# Reading the interface between a minibinder and FliS

The starting design is a 71-residue minibinder that lays two helices against a largely helical surface of its target, the bacterial flagellar export chaperone FliS.

Target sequence: MSAKEAKLSHNPYQKASQAYQKKSDETLTPLQIVVELYKGMIKNTKLAKQSWQNSQLDAMCQYIDKNFSILEALQSNIDLEKGGEDAIFLNRFYTVIFSSLTLATSKPDPAAYFDEIASYIQQVHDRWYVLAYPGAALPQAQEAV

Starting design: MRKEEMEELMRYARKIYRQIRELARLLGSKSYSPSRKKYIRKALKEKLEELKEFAEILEEYFEEVEEEATN

Here is the predicted structure of the unmutated complex.
Amino acid sequence: MSAKEAKLSHNPYQKASQAYQKKSDETLTPLQIVVELYKGMIKNTKLAKQSWQNSQLDAMCQYIDKNFSILEALQSNIDLEKGGEDAIFLNRFYTVIFSSLTLATSKPDPAAYFDEIASYIQQVHDRWYVLAYPGAALPQAQEAV
Amino acid sequence: MRKEEMEELMRYARKIYRQIRELARLLGSKSYSPSRKKYIRKALKEKLEELKEFAEILEEYFEEVEEEATN
Repeated sequence: MSAKEAKLSHNPYQKASQAYQKKSDETLTPLQIVVELYKGMIKNTKLAKQSWQNSQLDAMCQYIDKNFSILEALQSNIDLEKGGEDAIFLNRFYTVIFSSLTLATSKPDPAAYFDEIASYIQQVHDRWYVLAYPGAALPQAQEAV
Repeated sequence: MRKEEMEELMRYARKIYRQIRELARLLGSKSYSPSRKKYIRKALKEKLEELKEFAEILEEYFEEVEEEATN
């Protein structure tokens, strides 16, 4: 096992990931669960964009609220005492995503701004993905291109 | 930012979004006259402005917090 993997063996979501894993019918590892939550946020952000473009404001608000639920779960379960600089970064990251989603419809081009939000989530998702699936090639970011 | 403070701010944003969602659903209802829908649209515009004002305050607050943490 590489020194990088041993250094990163402490997952800042270790408590939440372990509890979720124990209560799920799925066999996903704790880090793979985090990856799935990030994929959900990306999907909801893109669906919010599509809802906005189709003048479906109620659906847009529903997808944004689903992201707030995911953000709340992810942020509230960060171990800020033991997670180090990764925990600090993630806390700031979720704060930025929360504020960006809140501001999105006030931007001159909300559809483009939703794309920027999804792209930012994708960048952090890719970091989790490398950890969750060691040795696998990164999924292509075709939706961000 | 403190975990409890972030949770409170998120609850407030979610409340505004849920109110906007409900107003938008009412606009799609066939139960209301065009005249009544005009008042619902006005309420919706006011909530969108409230959301914008909150988002601007939130953005300024987070910039202050980030500036202090990096200095």

The binder's first helix runs from Met6 and Met10, beside target Phe98, through Tyr17, against target Ile64 and Phe68, to Ala24, beside target Leu57. Along the way, binder Arg14 and Arg18 meet acidic side chains. The second helix covers target Phe98, Thr102 and Leu103.

All structures and binding changes here are computed, and none is confirmed by measurement. Each step makes substitutions in the binder, starting from the best design so far, and is judged against that design.

## Along the first helix

Q: Do arginine 14 to valine and alanine 24 to proline tend to improve or spoil binding?

A: They are predicted to spoil it, so the starting design stays. Binder Arg14 forms salt bridges with target Asp65 and Glu72, which valine cannot make, and proline may distort the helix beside target Leu57. The variant cannot be placed reliably, so both explanations are inferences.

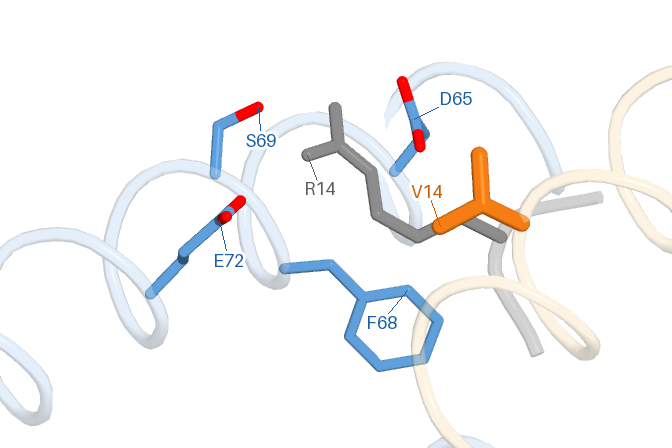
Arginine 14 to valine, overlaid on the earlier pose, with the old side chain gray, the new one orange, and target Asp65, Phe68, Ser69 and Glu72 blue. Dashes in these pictures mark polar contacts in a single prediction; the text goes by what most predictions agree on, which may be fewer bonds.

Q: If we introduce methionine 6 to tyrosine and methionine 10 to phenylalanine, does binding go down?

A: No, predicted binding rises sharply, and both substitutions are carried forward. Binder Tyr6 keeps methionine's contacts with target Gln75, Thr95 and Phe98 and adds a hydrogen bond to Gln75. Binder Phe10 still meets target Glu72 and Phe98 but also reaches Phe68 and Leu71. The rings probably fill this largely nonpolar patch better than flexible methionines, though the credit belongs to the pair.

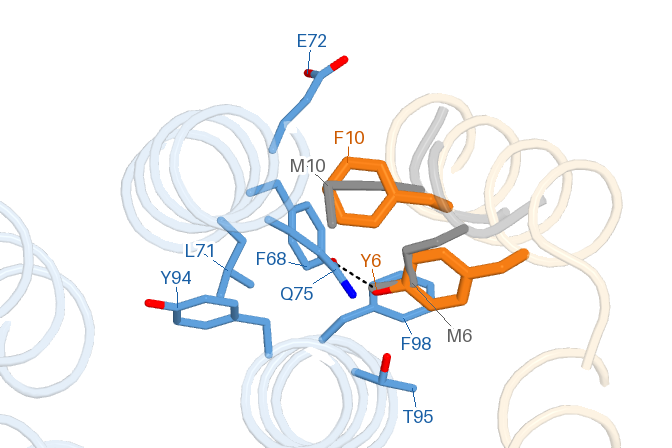
Methionine 6 to tyrosine and methionine 10 to phenylalanine, with target Phe68, Leu71, Gln75 and Phe98.

## Around target Leu57 and Phe98

Q: A quick check on leucine 9 to isoleucine with leucine 44 to tyrosine: gain, loss or wash?

A: A large predicted loss. Binder Leu9 only grazes target Phe98, while binder Leu44 rests against target Leu57. A bulky ring may fit poorly at 44, but the variant has no dependable bound arrangement to inspect.

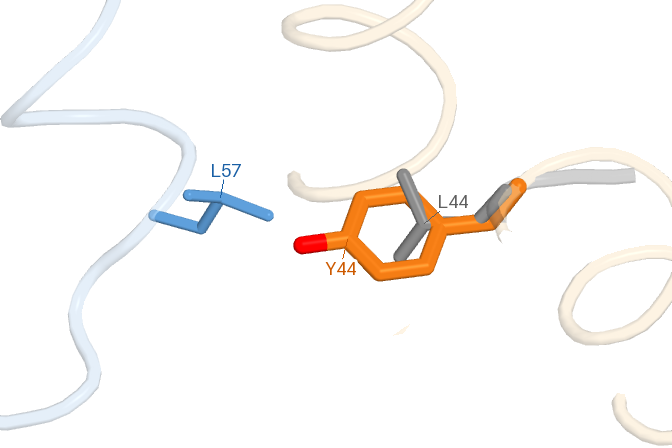
Leucine 44 to tyrosine, overlaid on the earlier pose, beside target Leu57.

Q: How should we tag leucine 48 to glutamate with glutamate 56 to aspartate: better, worse or tie?

A: Far worse, by prediction. Binder Leu48 also touches target Leu57, whereas binder Glu56 hardly reaches target Leu103. The variant's placement is uncertain, but putting a charge against a hydrocarbon side chain is a plausible cost.

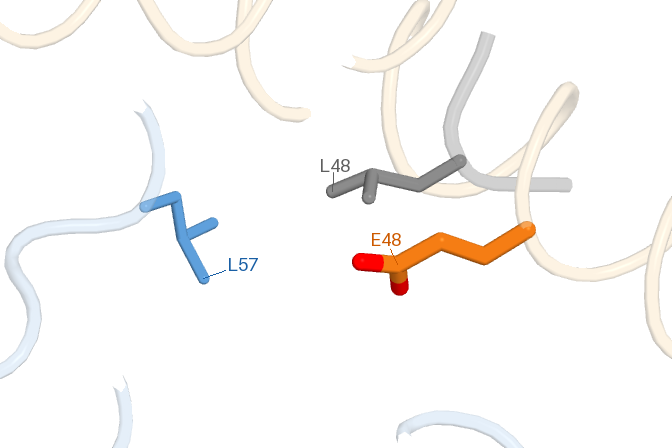
Leucine 48 to glutamate, beside target Leu57.

Q: Is leucine 44 to phenylalanine worth synthesizing if the goal is tighter binding?

A: No, it is expected to bind far worse. Leucine's contact with target Leu57 gives way to a model with no trustworthy fit. This substitution stands alone and remains hydrophobic, which suggests that shape matters at 44, either against the target or within the binder's own fold.

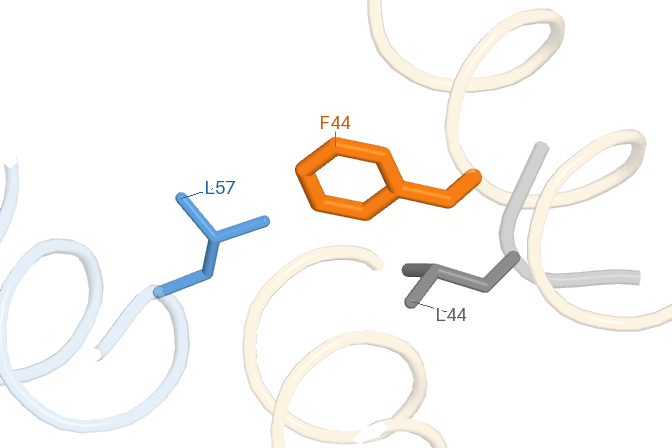
Leucine 44 to phenylalanine, beside target Leu57.

Q: Would tyrosine 6 to serine with phenylalanine 10 to lysine disrupt binding?

A: Yes, modelled binding is badly disrupted. Binder Ser6 makes no lasting contact. Binder Lys10 hydrogen-bonds to target Gln75 and touches Phe98, but gives up target Phe68, Leu71 and Glu72. A polar contact apparently cannot replace the surface that the rings cover.

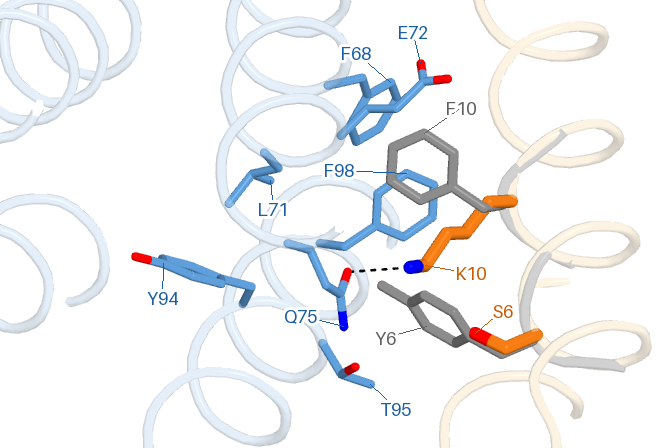
Tyrosine 6 to serine and phenylalanine 10 to lysine, with target Phe68, Leu71, Gln75 and Phe98.

## The second helix and the charged flanks

Q: Do arginine 18 to alanine and alanine 55 to tyrosine tend to improve or spoil binding?

A: They spoil it severely in the prediction. Alanine cannot keep binder Arg18's salt bridge to target Asp65, and tyrosine may crowd the spot where binder Ala55 meets target Leu103. With no credible complex for the variant, either could be responsible.

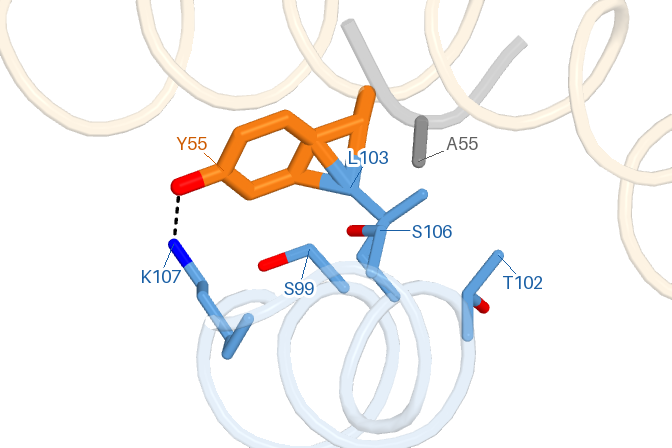
Alanine 55 to tyrosine, with target Ser99, Thr102, Leu103, Ser106 and Lys107.

Q: If we introduce arginine 25 to glutamate and phenylalanine 62 to tyrosine, does binding go down?

A: Yes, computed binding drops steeply. Binder Arg25 only brushes target Asp58, and glutamate there brings like charges close together. Binder Arg18 also loses its salt bridge to target Asp65. Either ring at 62 touches target Val96, so repulsion is the more visible explanation, though the added hydroxyl may contribute.

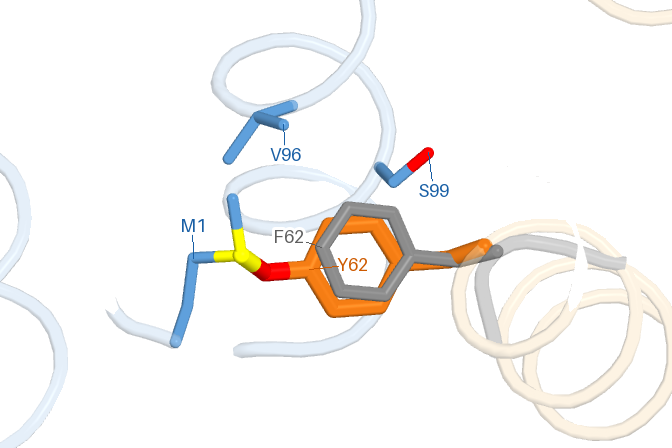
Phenylalanine 62 to tyrosine, with target Met1, Val96 and Ser99.

Q: Now alanine 55 to proline with glutamate 66 to glutamine: gain, loss or wash?

A: A heavy loss is predicted. Proline lacks the backbone hydrogen that a helix uses and may bend this one beside target Leu103. Neutral glutamine cannot reproduce binder Glu66's salt bridge to target Arg92. The model finds no convincing position for the variant, leaving the cause open.

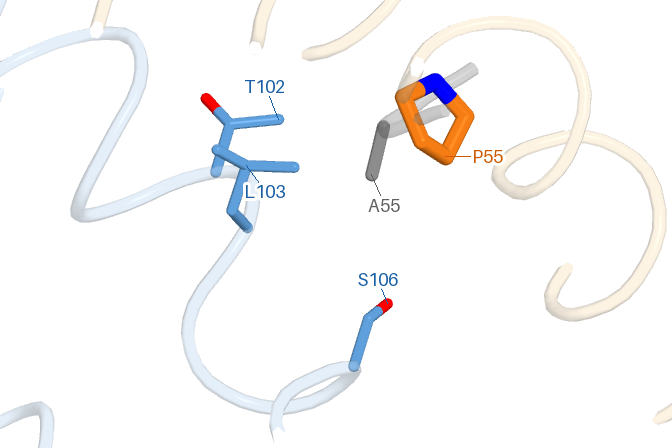
Alanine 55 to proline, overlaid on the earlier pose, with target Thr102, Leu103 and Ser106.

## Around target Asp58

Q: Which tag suits arginine 21 to glycine with glycine 28 to lysine: better, worse or tie?

A: Better, as computed, and both substitutions join the best design so far. Binder Arg21 lies against target Asp58, Cys61 and Gln62, and glycine keeps little of that. But where binder Gly28 has no regular partner, Lys28 forms a salt bridge with target Asp58 and a hydrogen bond with target Gln56. These gains plausibly outweigh the lost contacts, although neither substitution is tried alone.

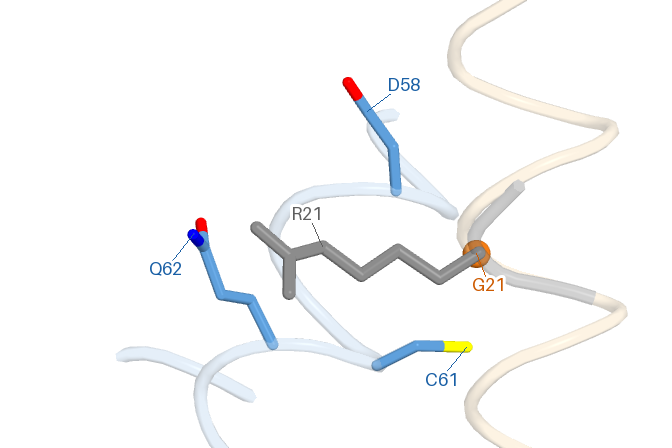
Arginine 21 to glycine, with target Asp58, Cys61 and Gln62.

Q: Is lysine 28 to glutamate worth making for tighter binding?

A: No, it is predicted to bind much more weakly. Binder Glu28 loses lysine's links to target Gln56 and Asp58 and finds no stable replacement. This isolated reversal supports the idea that a positive charge suits the neighbourhood of that aspartate.

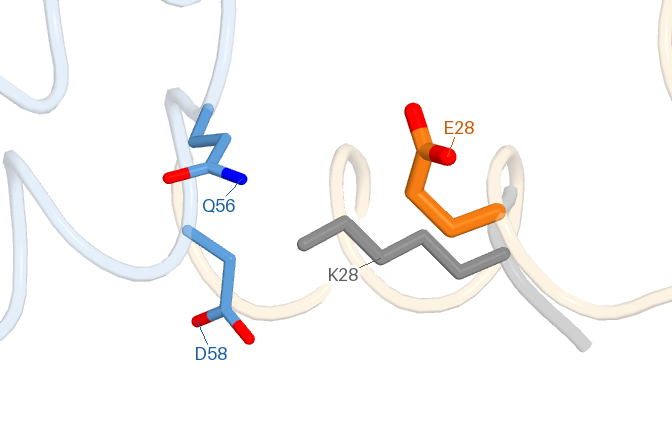
Lysine 28 to glutamate, with target Gln56 and Asp58.

Q: Would alanine 24 to leucine with alanine 55 to isoleucine disrupt binding?

A: Yes, severe disruption is predicted. Binder Ala24 sits against target Leu57 and Asp58, and binder Ala55 against target Leu103. Larger, branched side chains may hold the helices off the surface, but the variant is too uncertainly placed to show that.

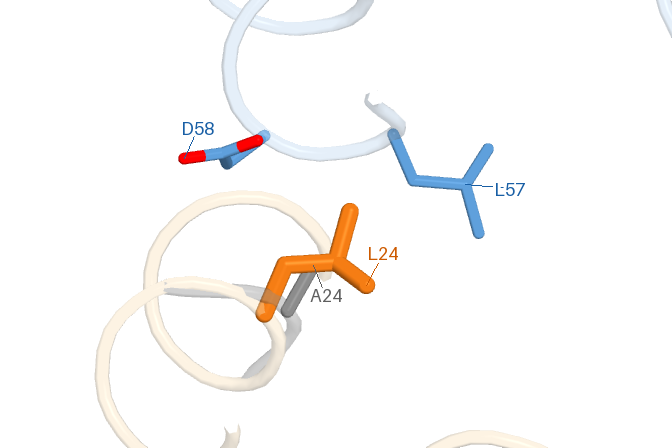
Alanine 24 to leucine, overlaid on the earlier pose, with target Leu57 and Asp58.

## The centre, around target Phe68 and Thr102

Q: Does tyrosine 17 to phenylalanine tend to improve or spoil binding?

A: It improves predicted binding and is carried forward. The ring keeps its contacts with target Cys61, Ile64, Phe68 and Thr102, while the hydrogen bonds to the backbone of target Leu101 and Thr102 disappear. The contacts alone do not explain the gain. Perhaps those bonds fail to repay the cost of taking the hydroxyl out of water.

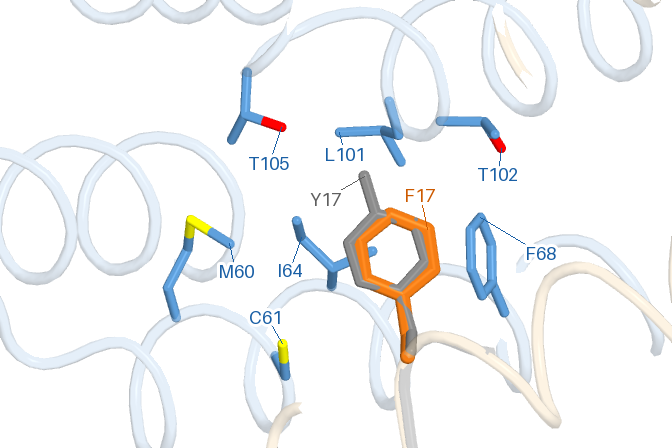
Tyrosine 17 to phenylalanine, with target Cys61, Ile64, Phe68, Leu101 and Thr102.

Q: If we introduce arginine 14 to lysine and phenylalanine 62 to leucine, does binding go down?

A: Yes, it drops in the model. Binder Lys14 still touches target Phe68 and pairs with Glu72, but loses arginine's bonds to target Asp65 and Ser69. Binder Leu62 retains the contacts with target Thr95 and Ser99. Arginine's broad charged group probably spans partners that lysine cannot, though the substitution at 62 may share the blame.

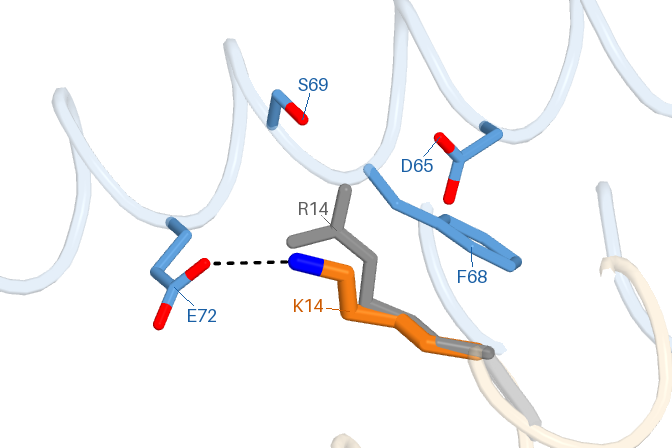
Arginine 14 to lysine, with target Asp65, Phe68, Ser69 and Glu72.

Q: What about alanine 13 to leucine with leucine 58 to tyrosine: gain, loss or wash?

A: A large computed loss. Binder residue 13 touches target Phe98 either way, but Tyr58 loses leucine's hold on target Phe98 and Thr102, and binder Phe54 also parts from that threonine. The added bulk may push this stretch of the second helix away.

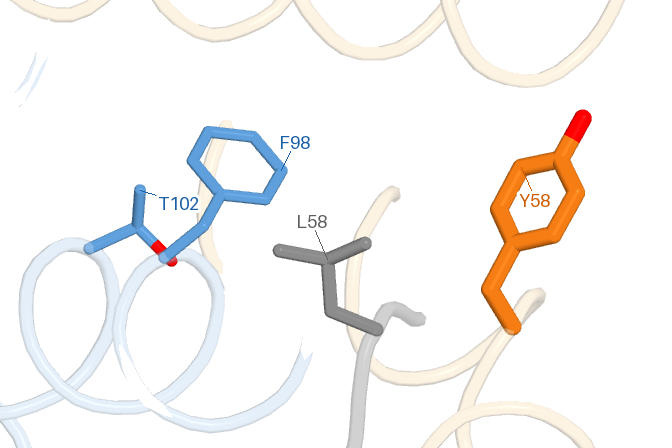
Leucine 58 to tyrosine, with target Phe98 and Thr102.

Q: How do we tag alanine 55 to lysine: better, worse or tie?

A: A predicted tie, so alanine stays. Binder Lys55 keeps the contact with target Leu103, reaches Thr102 and hydrogen-bonds to Thr105 and Ser106. Meanwhile, binder Glu59 loses its salt bridge to target Lys107, and binder Arg14 loses hydrogen bonds to target Ser69 and the Asp65 backbone. The gains and losses may roughly cancel.

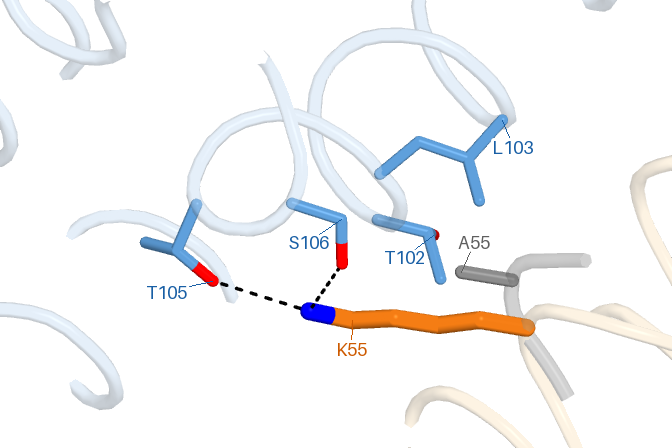
Alanine 55 to lysine, with target Thr102, Leu103, Thr105 and Ser106.

## The whole interface

The best design overall carries methionine 6 to tyrosine, methionine 10 to phenylalanine, tyrosine 17 to phenylalanine, arginine 21 to glycine and glycine 28 to lysine. It is predicted to bind far better than the start, and its interface is modelled with confidence.

Final design: MRKEEYEELFRYARKIFRQIGELARLLKSKSYSPSRKKYIRKALKEKLEELKEFAEILEEYFEEVEEEATN

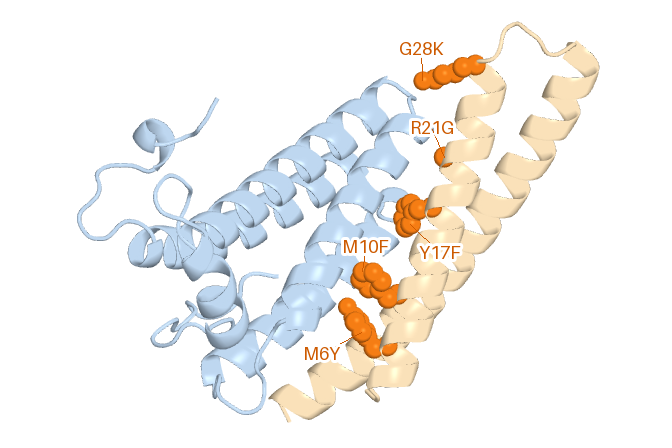
The whole final complex, with the target pale blue, the binder pale orange and the side chains that differ from the start as orange spheres.

The predictions favor an aromatic face on the binder's first helix: Tyr6 and Phe10 together over target Phe98, and Phe17, without a hydroxyl, against target Ile64 and Phe68. They also favor positive charges opposite the target's acids, with binder Arg14 spanning target Asp65 and Glu72, binder Arg18 beside Asp65, and binder Lys28 reaching target Asp58. On the second helix, they support keeping leucines at 44, 48 and 58 and phenylalanine at 62. Binder position 55 accepts alanine or flexible lysine.

The clearest things to avoid in the binder, by prediction, are an aromatic ring at 44 and a negative charge at 28. Paired substitutions also caution, less directly, against glutamate at 25 or 48, proline or bulky branched side chains at 24 and 55, and tyrosine at 55 or 58.